# Nanobody substitutions against a gammaproteobacterial RNA-binding protein

The target is an RNA-binding protein from Gammaproteobacteria, possibly a single domain of it.

Target sequence: MLDKKQKRHLKARAHPLRPVVLTGQLGLTEAVLAEIDRALTAHELIKVRINAEDRQARREMAQQICDRLDAELVQILGHVATLYRENPEE

Starting nanobody, numbered sequentially along the chain: QVQLQESGGGLVQAGGSLRLSCAVSGITSAIGTVYWYRQAPGKQRELVAIITRRGNTIYADSAKGRFTISRDNTKNTVYLQMDNLKPEDTAVYYCNADVGRDDYWGQGTQVTVSS

Predicted starting complex, target first:
């Protein structure tokens, strides 16, 4: 779980980023989850645009992504969730 | 140099089982997410299963209930247990593993399921 200081730092890092993954009409398919996982591995901090019916559904989907991929939810702004997952150290 | 080697493929009758292995060597950091893909002749490669570093699993619809992905981090090896095999499962199976920020592919192992 990220604390407030960690979230503030990650929000600042995330500000200039563009979304790398869009959820489609079919929701969280295995293909979408794989795409998000690959982006997390490559970048650790990513933005995902979430296609959902309303604000509550979007937050639920963002949390579901994080739970399934061992990622942290940094924030949701509009339709975009910011996700973080640190890679293992070398 | 990071290398992935798949094994465990072969010929099996419908209803049978196979266990595929993906052994990762030459690494200096822990293995991240590992994916199993398959590709039948003339078809696009398709995702079969995913296992995250912490062991969370995701399966394609075609695999749910029949295939199980697992990992043994002490051996740097990931497994795909395939039960109740069908002729439609005939394909070359590939593992794809994240090490650091990069991903690596094995050469593939053939699975052939006869009716």
């Amino acid at each position: 779980m990220l604390d407030k200081k960690q979230k503030r730092h990650l929000k600042a890092r995330a500000h200039p980023l563009r979304p790398v993954v869009l959820t489609g009409q079919l929701g969280l398919t295995e293909a979408v989850l794989a795409e998000i996982d690959r982006a997390l591995t490559a970048h650790e901090l990513i933005k995902v645009r979430i296609n959902a019916e309303d604000r509550q559904a979007r937050r639920e989907m963002a949390q579901q992504i994080c739970d399934r991929l061992d990622a942290e939810l940094v924030q949701i702004l509009g339709h975009v969730a910011t996700l973080y997952r640190e890679n293992p150290e070398e | 140099q990071v290398q992935l080697q798949e094994s465990g493929g072969g010929l099996v009758q419908a209803g049978g089982s196979l266990r595929l292995s993906c052994a990762v060597s030459g690494i200096t950091s822990a293995i991240g997410t590992v994916y199993w893909y398959r590709q039948a002749p003339g078809k696009q490669r398709e995702l079969v299963a995913i296992i995250t570093r912490r062991g969370n699993t995701i399966y394609a619809d075609s695999a749910k209930g029949r295939f199980t992905i697992s990992r043994d981090n002490t051996k740097n090896t990931v497994y795909l247990q395939m039960d109740n095999l069908k002729p439609e499962d005939t394909a070359v199976y590939y593992c794809n593993a994240d090490v650091g920020r990069d991903d690596y592919w094995g050469q593939g192992t053939q699975v052939t399921v006869s009716s």

All structures and binding effects described here were computed, not measured.

## G32N

G32N made the modelled interaction weaker. The binder's Gly32, in CDR1, had no stable contact, whereas asparagine rested against the target's Pro88. That added contact did not explain the decline, and the starting design remained the current lead.

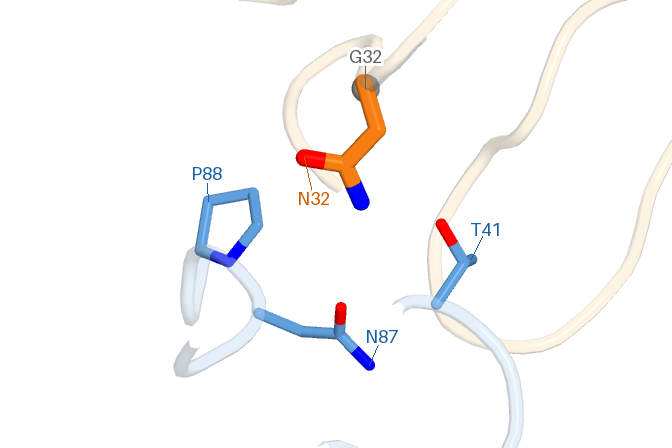
G32N near target Thr41, Asn87 and Pro88, with the old side chain gray, the new one orange and target residues blue. Only one of the repeated predictions is pictured each time, with dashes for its possible hydrogen bonds; the text goes by what most predictions agree on, which may be fewer bonds.

## I50V

The I50V variant was a far poorer predicted binder. Ile50 in CDR2 had packed against the target's Ala34, and with valine the complex could not be modelled reliably. A small partner like alanine may require the reach of a longer side chain.

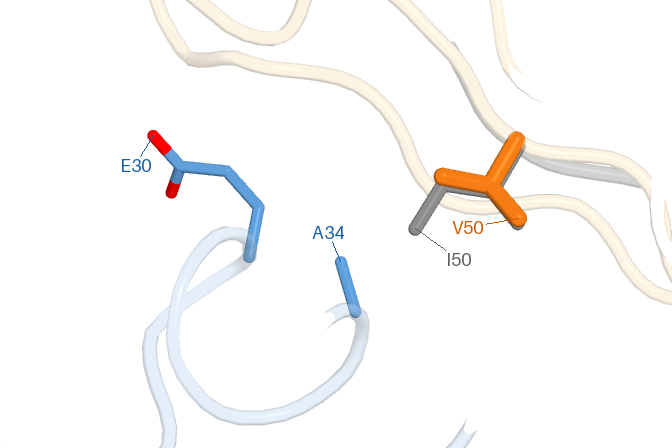
I50V with target Glu30 and Ala34.

## S29L+N56K

This pair scored far below the current lead and gave no dependable pose. Ser29 in CDR1 had touched the target's Glu90. Asn56 in CDR2 had lain against target Arg68, hydrogen-bonding to Asp70 and the backbone of Asp67 and Arg68. Lysine cannot copy an amide's donor and acceptor pattern, although either substitution could have been responsible.

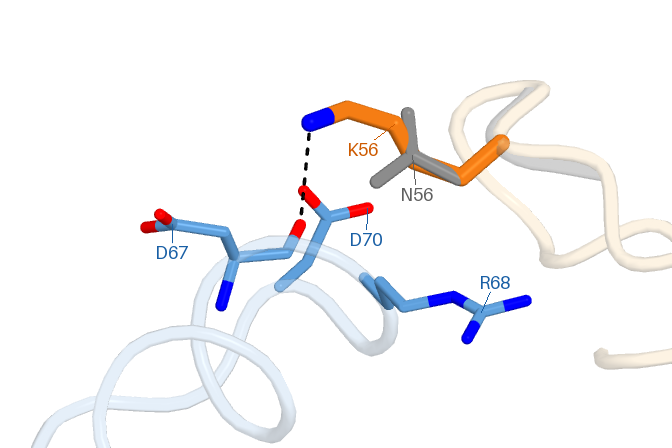
N56K with target Asp67, Arg68 and Asp70.

## T52D

T52D was predicted to be highly deleterious. Thr52 in CDR2 had packed against the target's Leu69 and hydrogen-bonded to Asp70. No reliable complex emerged with aspartate, plausibly because it would bring one negative charge up against another.

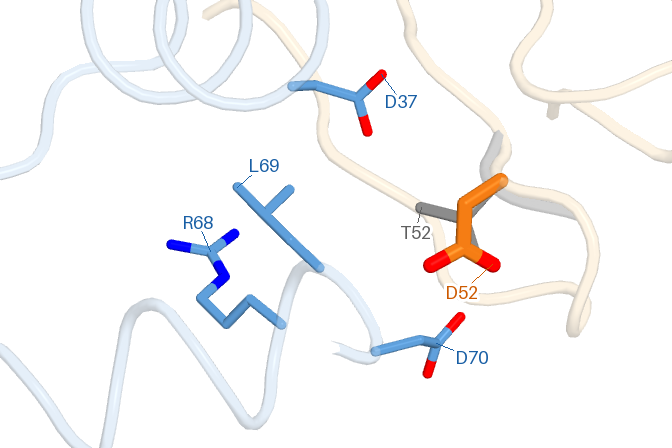
T52D laid onto the earlier design's pose, with target Asp37, Arg68, Leu69 and Asp70.

## Y35S+R101A

With Y35S+R101A, the modelled interaction became much weaker and the binding mode uncertain. Tyr35 in CDR1 had packed against the target's Ala34 and Arg38 and hydrogen-bonded to Asp37, while Arg101 in CDR3 only grazed Thr41, Ala42 and Asn87. Tyrosine had more to lose, but the effects were not separated.

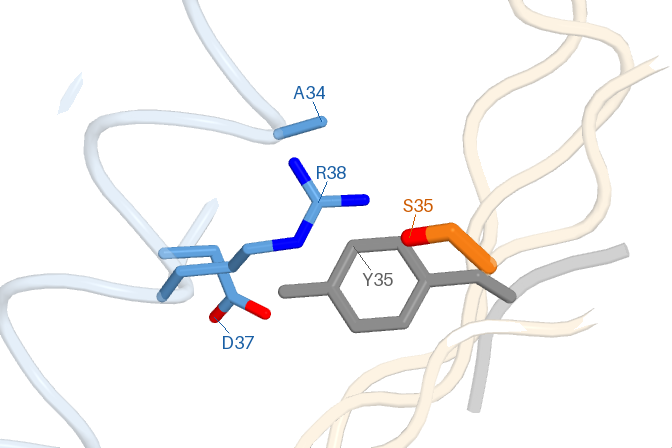
Y35S with target Ala34, Asp37 and Arg38.

## R101W

The predicted effect of R101W was strongly negative, with no convincing pose. The binder's Arg101 had made only glancing contacts, which did not account for such a loss. Its flexibility or positive charge may have suited the target's acidic tail better than a rigid indole.

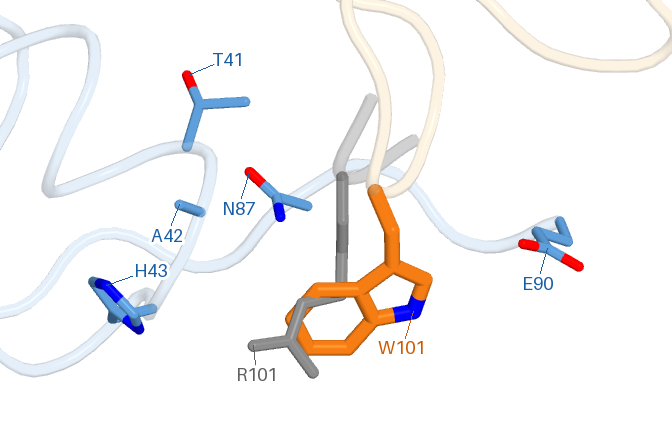
R101W laid onto the earlier design's pose, with target Thr41, Ala42, His43, Asn87 and Glu90.

## Y35P

Y35P scored far below the current lead, and the nanobody could not be placed with confidence. Proline offered neither a broad ring to cover the target's Ala34 and Arg38 nor a hydroxyl for Asp37. It may also have distorted the binder's backbone.

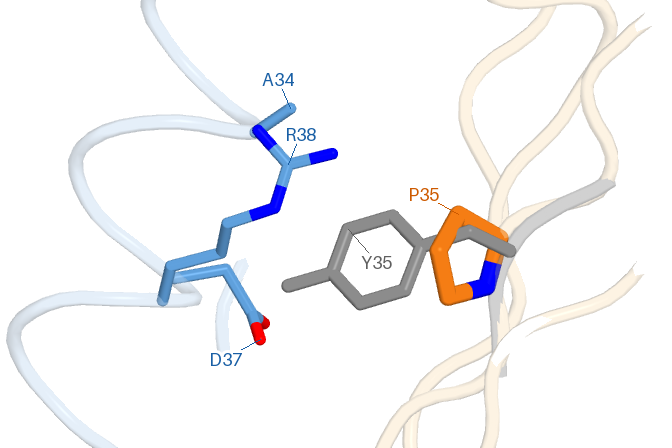
Y35P laid onto the earlier design's pose, with target Ala34, Asp37 and Arg38.

## T28H+N56V

Together, T28H and N56V gave a much poorer predicted binder, without a trustworthy complex. Thr28 in CDR1 had merely brushed the target's Glu90. The likelier cause was valine, whose side chain cannot form the hydrogen bonds Asn56 had made, though it was not tested alone.

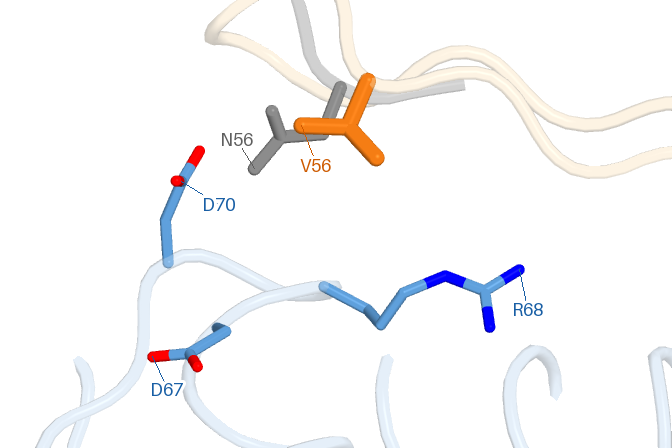
N56V with target Asp67, Arg68 and Asp70.

## Y35T

Y35T greatly weakened the modelled interaction and left the pose unresolved. Threonine kept a hydroxyl, but on a much shorter side chain. This suggested that the binder needed tyrosine's ring both for packing and to carry that hydroxyl out to the target's Asp37.

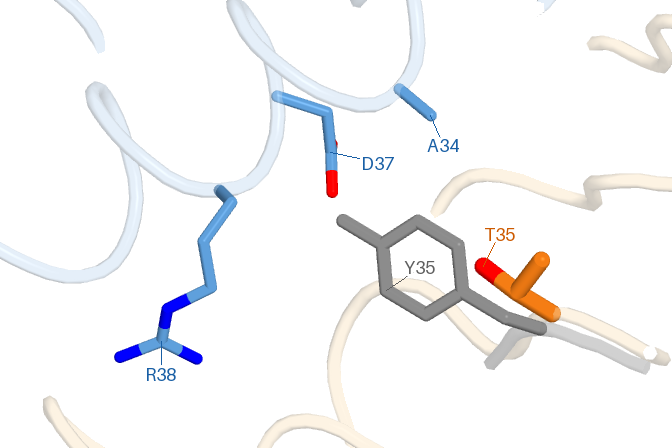
Y35T with target Ala34, Asp37 and Arg38.

## S29T+N56R

S29T+N56R was predicted to be severely deleterious, again with no reliable pose. Threonine was a conservative change beside the target's Glu90. Arginine might seem suited to target Asp70, but was perhaps too long for the close backbone bonds of the binder's Asn56. Neither substitution was isolated.

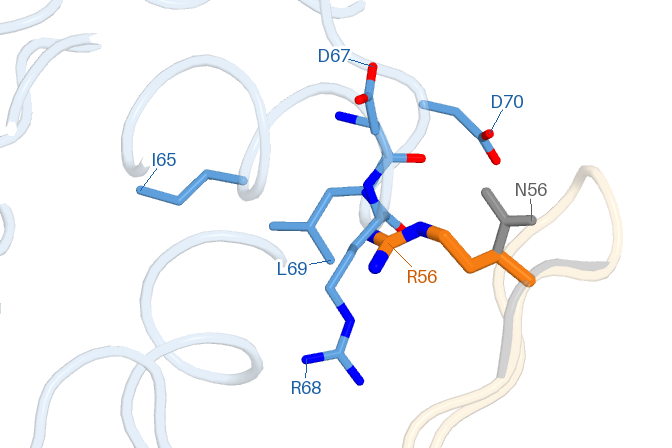
N56R laid onto the earlier design's pose, with target Ile65, Asp67, Arg68, Leu69 and Asp70.

## R54Q

The R54Q variant scored far below the current lead. Arg54 in CDR2 had rested against the target's Asp70, and glutamine yielded no credible complex. Although no salt bridge had been modelled, a positive charge beside that carboxylate may have helped.

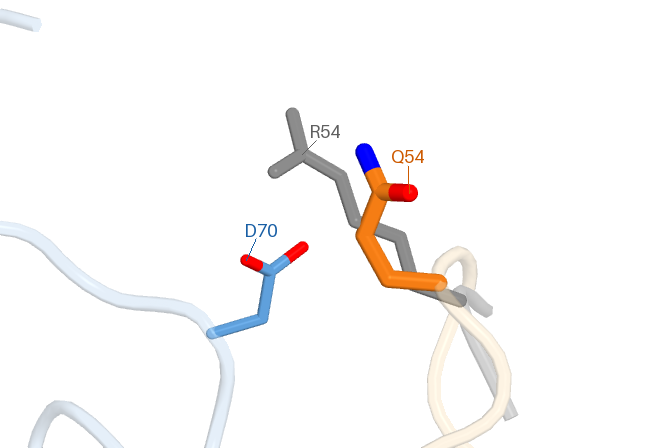
R54Q with target Asp70.

## T52G+D98E

T52G+D98E had a large negative predicted effect. The binder's Gly52 lost threonine's contacts with target Leu69 and Asp70, and Asn56 lost its bond to Asp70 too. In CDR3, Glu98 kept aspartate's packing and hydrogen bond with target Thr41 and added a salt bridge to Arg38, but still sat near the like-charged Asp37. The CDR2 losses may have outweighed the new bridge.

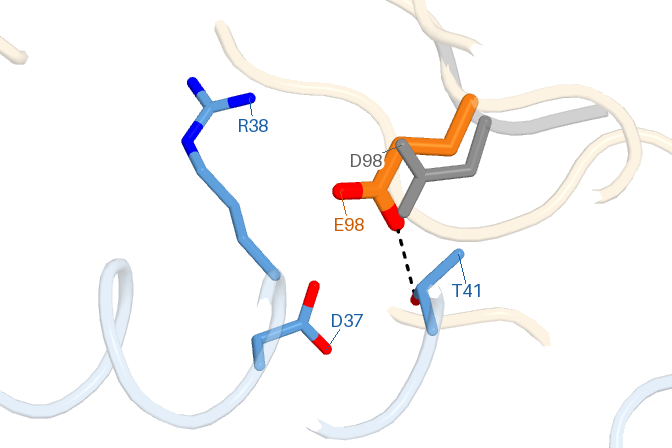
D98E with target Asp37, Arg38 and Thr41.

## T33S

T33S made the modelled interaction stronger. Thr33 in CDR1 had both packed against and hydrogen-bonded to the target's Asp37, and serine kept only the hydrogen bond. The hydroxyl was apparently the useful part, and removing the methyl may have eased crowding. This variant became the current lead.

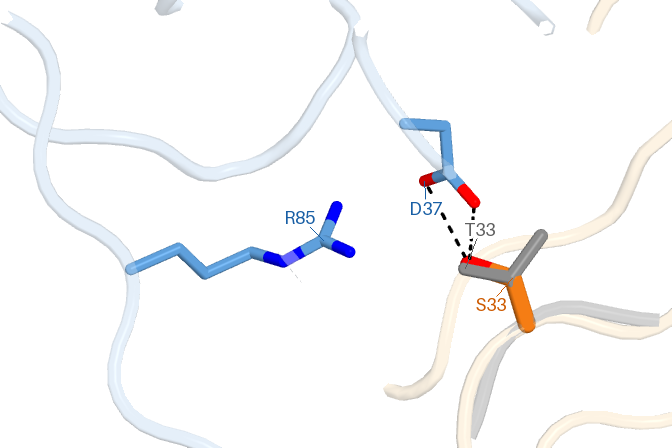
T33S with target Asp37 and Arg85.

## N56S+R101N

Added to the T33S design, N56S+R101N produced a far poorer predicted binder with an uncertain pose. The binder's Asn56 had been bonding to target Asp70 and the Asp67 backbone, which serine may have been too short to span. Replacing the loosely engaged Arg101 also removed a positive charge, so both could have contributed.

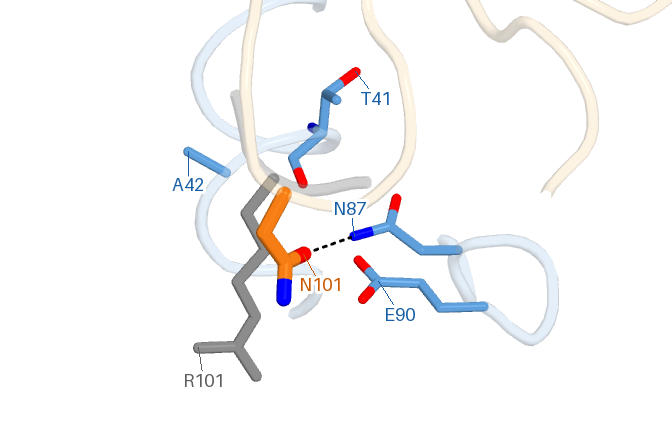
R101N with target Thr41, Ala42, Asn87 and Glu90.

## G32N+D98N

G32N+D98N scored above the current lead and replaced it, carrying T33S forward. Where glycine had made no lasting contact, the binder's Asn32 packed against target Thr41 and hydrogen-bonded to Asn87. Asn98 still touched Thr41, giving up aspartate's hydrogen bond there but also its negative charge beside target Asp37.

Elsewhere in the binder, the Gly100 backbone bonded to target Asn87, Arg101 formed a salt bridge with Glu89, and Asn56 regained packing against Arg68, while Ala30 left Pro88. Relieved repulsion plausibly let the loops settle. However, D98N was never tried alone, and G32N had been predicted to be deleterious in the starting design, so the credit belonged to the pair in this background.

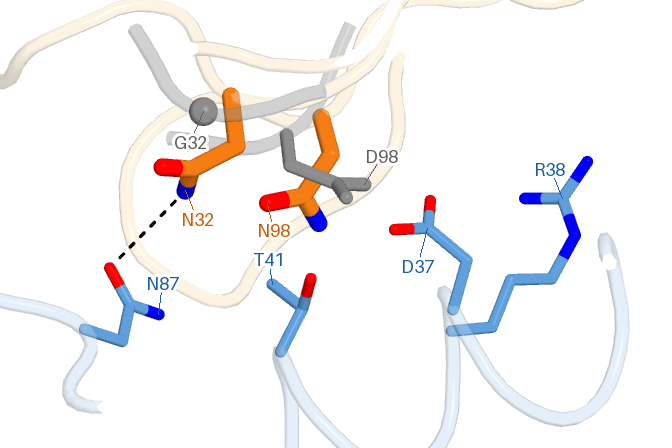
D98N and G32N with target Asp37, Arg38, Thr41 and Asn87.

## Y35L+R54G

The modelled interaction became far weaker with Y35L+R54G, and no pose was dependable. Leucine lacked Tyr35's aromatic ring and its hydroxyl for the target's Asp37, while glycine removed the side chain lying against target Asp70. Both positions had already proved sensitive individually.

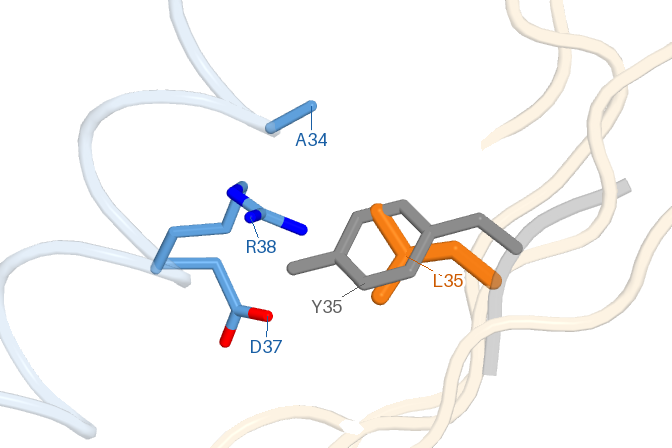
Y35L with target Ala34, Asp37 and Arg38.

## R54E+I58W

R54E+I58W was a much poorer predicted binder. In CDR2, Trp58 extended isoleucine's packing on target Glu30 and Leu33 to Leu28, Thr29 and Arg68, and the binder's Thr52 regained contact with Leu69. However, Glu54 set a negative charge against target Asp70, and the binder lost the bonds from Asn32 to Asn87 and from Arg101 to Glu89. Repulsion, a shift caused by the bulky indole, or both may have offset the broader packing.

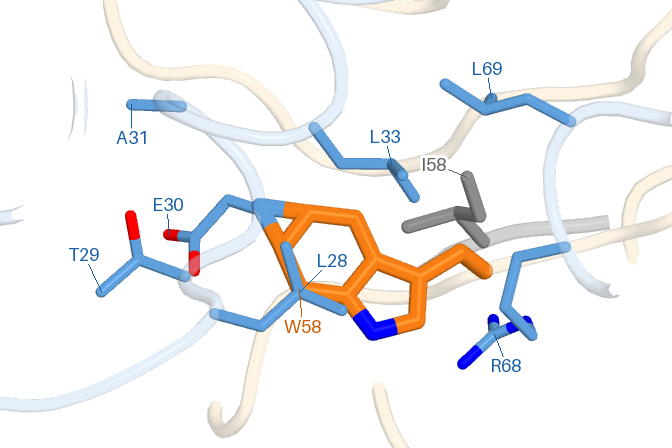
I58W with target Leu28, Thr29, Glu30, Ala31, Leu33, Arg68 and Leu69.

## Y35N+I58L

This combination scored far below the current lead and gave no reliable complex. Asparagine probably could not reproduce Tyr35's packing and reach along the target helix. Leucine changed the branching of the binder side chain that met target Glu30 and Leu33, but its own effect remained unknown.

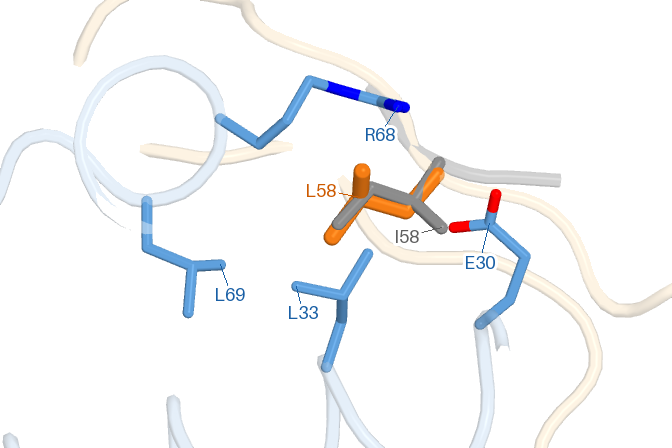
I58L with target Glu30, Leu33, Arg68 and Leu69.

## S29R+I50L

S29R+I50L was predicted to be roughly neutral and was not carried forward. The binder's Arg29 exchanged serine's hydrogen bond to the target's Glu89 backbone for packing and a salt bridge with that residue. Leu50 preserved the contact with target Ala34, consistent with a need for more length than valine offered.

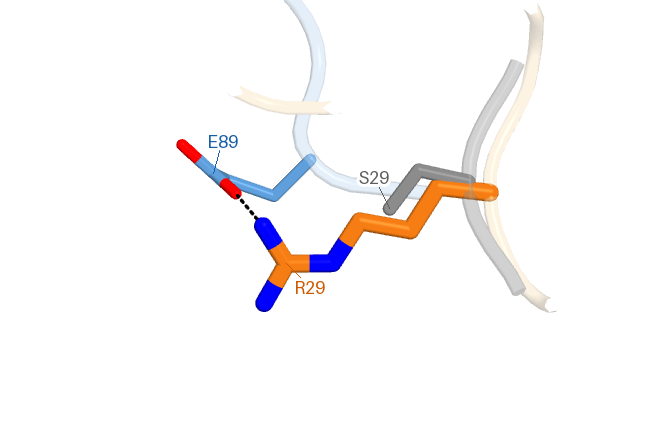
S29R with target Glu89.

## The resulting design

The best design was T33S+G32N+D98N. It was a far better predicted binder than the starting nanobody, with a confidently modelled interface.

Final sequence: QVQLQESGGGLVQAGGSLRLSCAVSGITSAINSVYWYRQAPGKQRELVAIITRRGNTIYADSAKGRFTISRDNTKNTVYLQMDNLKPEDTAVYYCNANVGRDDYWGQGTQVTVSS

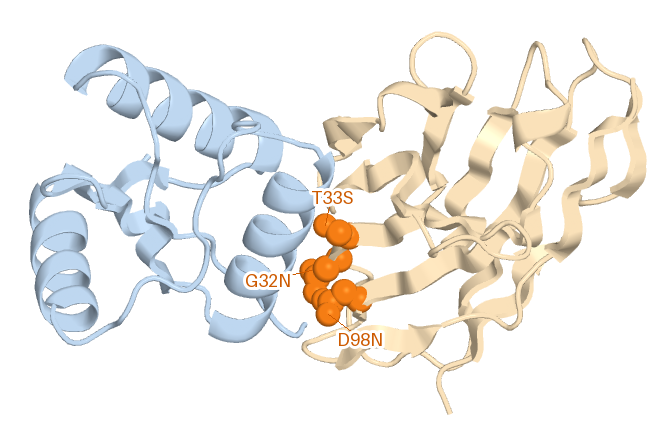
The whole final complex, with the target pale blue, the binder pale orange and side chains that differ from the start as orange spheres.

## What the predictions favor

Along the target helix bearing Ala34, Asp37, Arg38 and Thr41, the predictions favor tyrosine at binder position 35, where every variant with a replacement scored far lower. They also favor a small hydroxyl at 33, an aliphatic side chain the size of isoleucine or leucine at 50, and neutral amides together at 32 and 98. In the final model, the binder's Tyr37, Asn96 and Asp103 also engaged target Arg38, though none was varied.

Around the target's Asp67 to Asp70, the predictions support keeping the binder's Thr52, Arg54 and Asn56, with Ile58 against Glu30 and Leu33. The evidence for 56 and 58 came only from paired substitutions. Arg101 is also worth keeping, since it ultimately formed salt bridges with target Glu44 and Glu89, whereas position 29 appeared able to accept arginine.

The models argue against acidic side chains near target Asp37 or Asp70, against shortening binder residues 35 or 50, and against a bulky aromatic at 101. Extra contacts alone did not ensure stronger predicted binding, so charge, fit and neighboring substitutions are best judged together.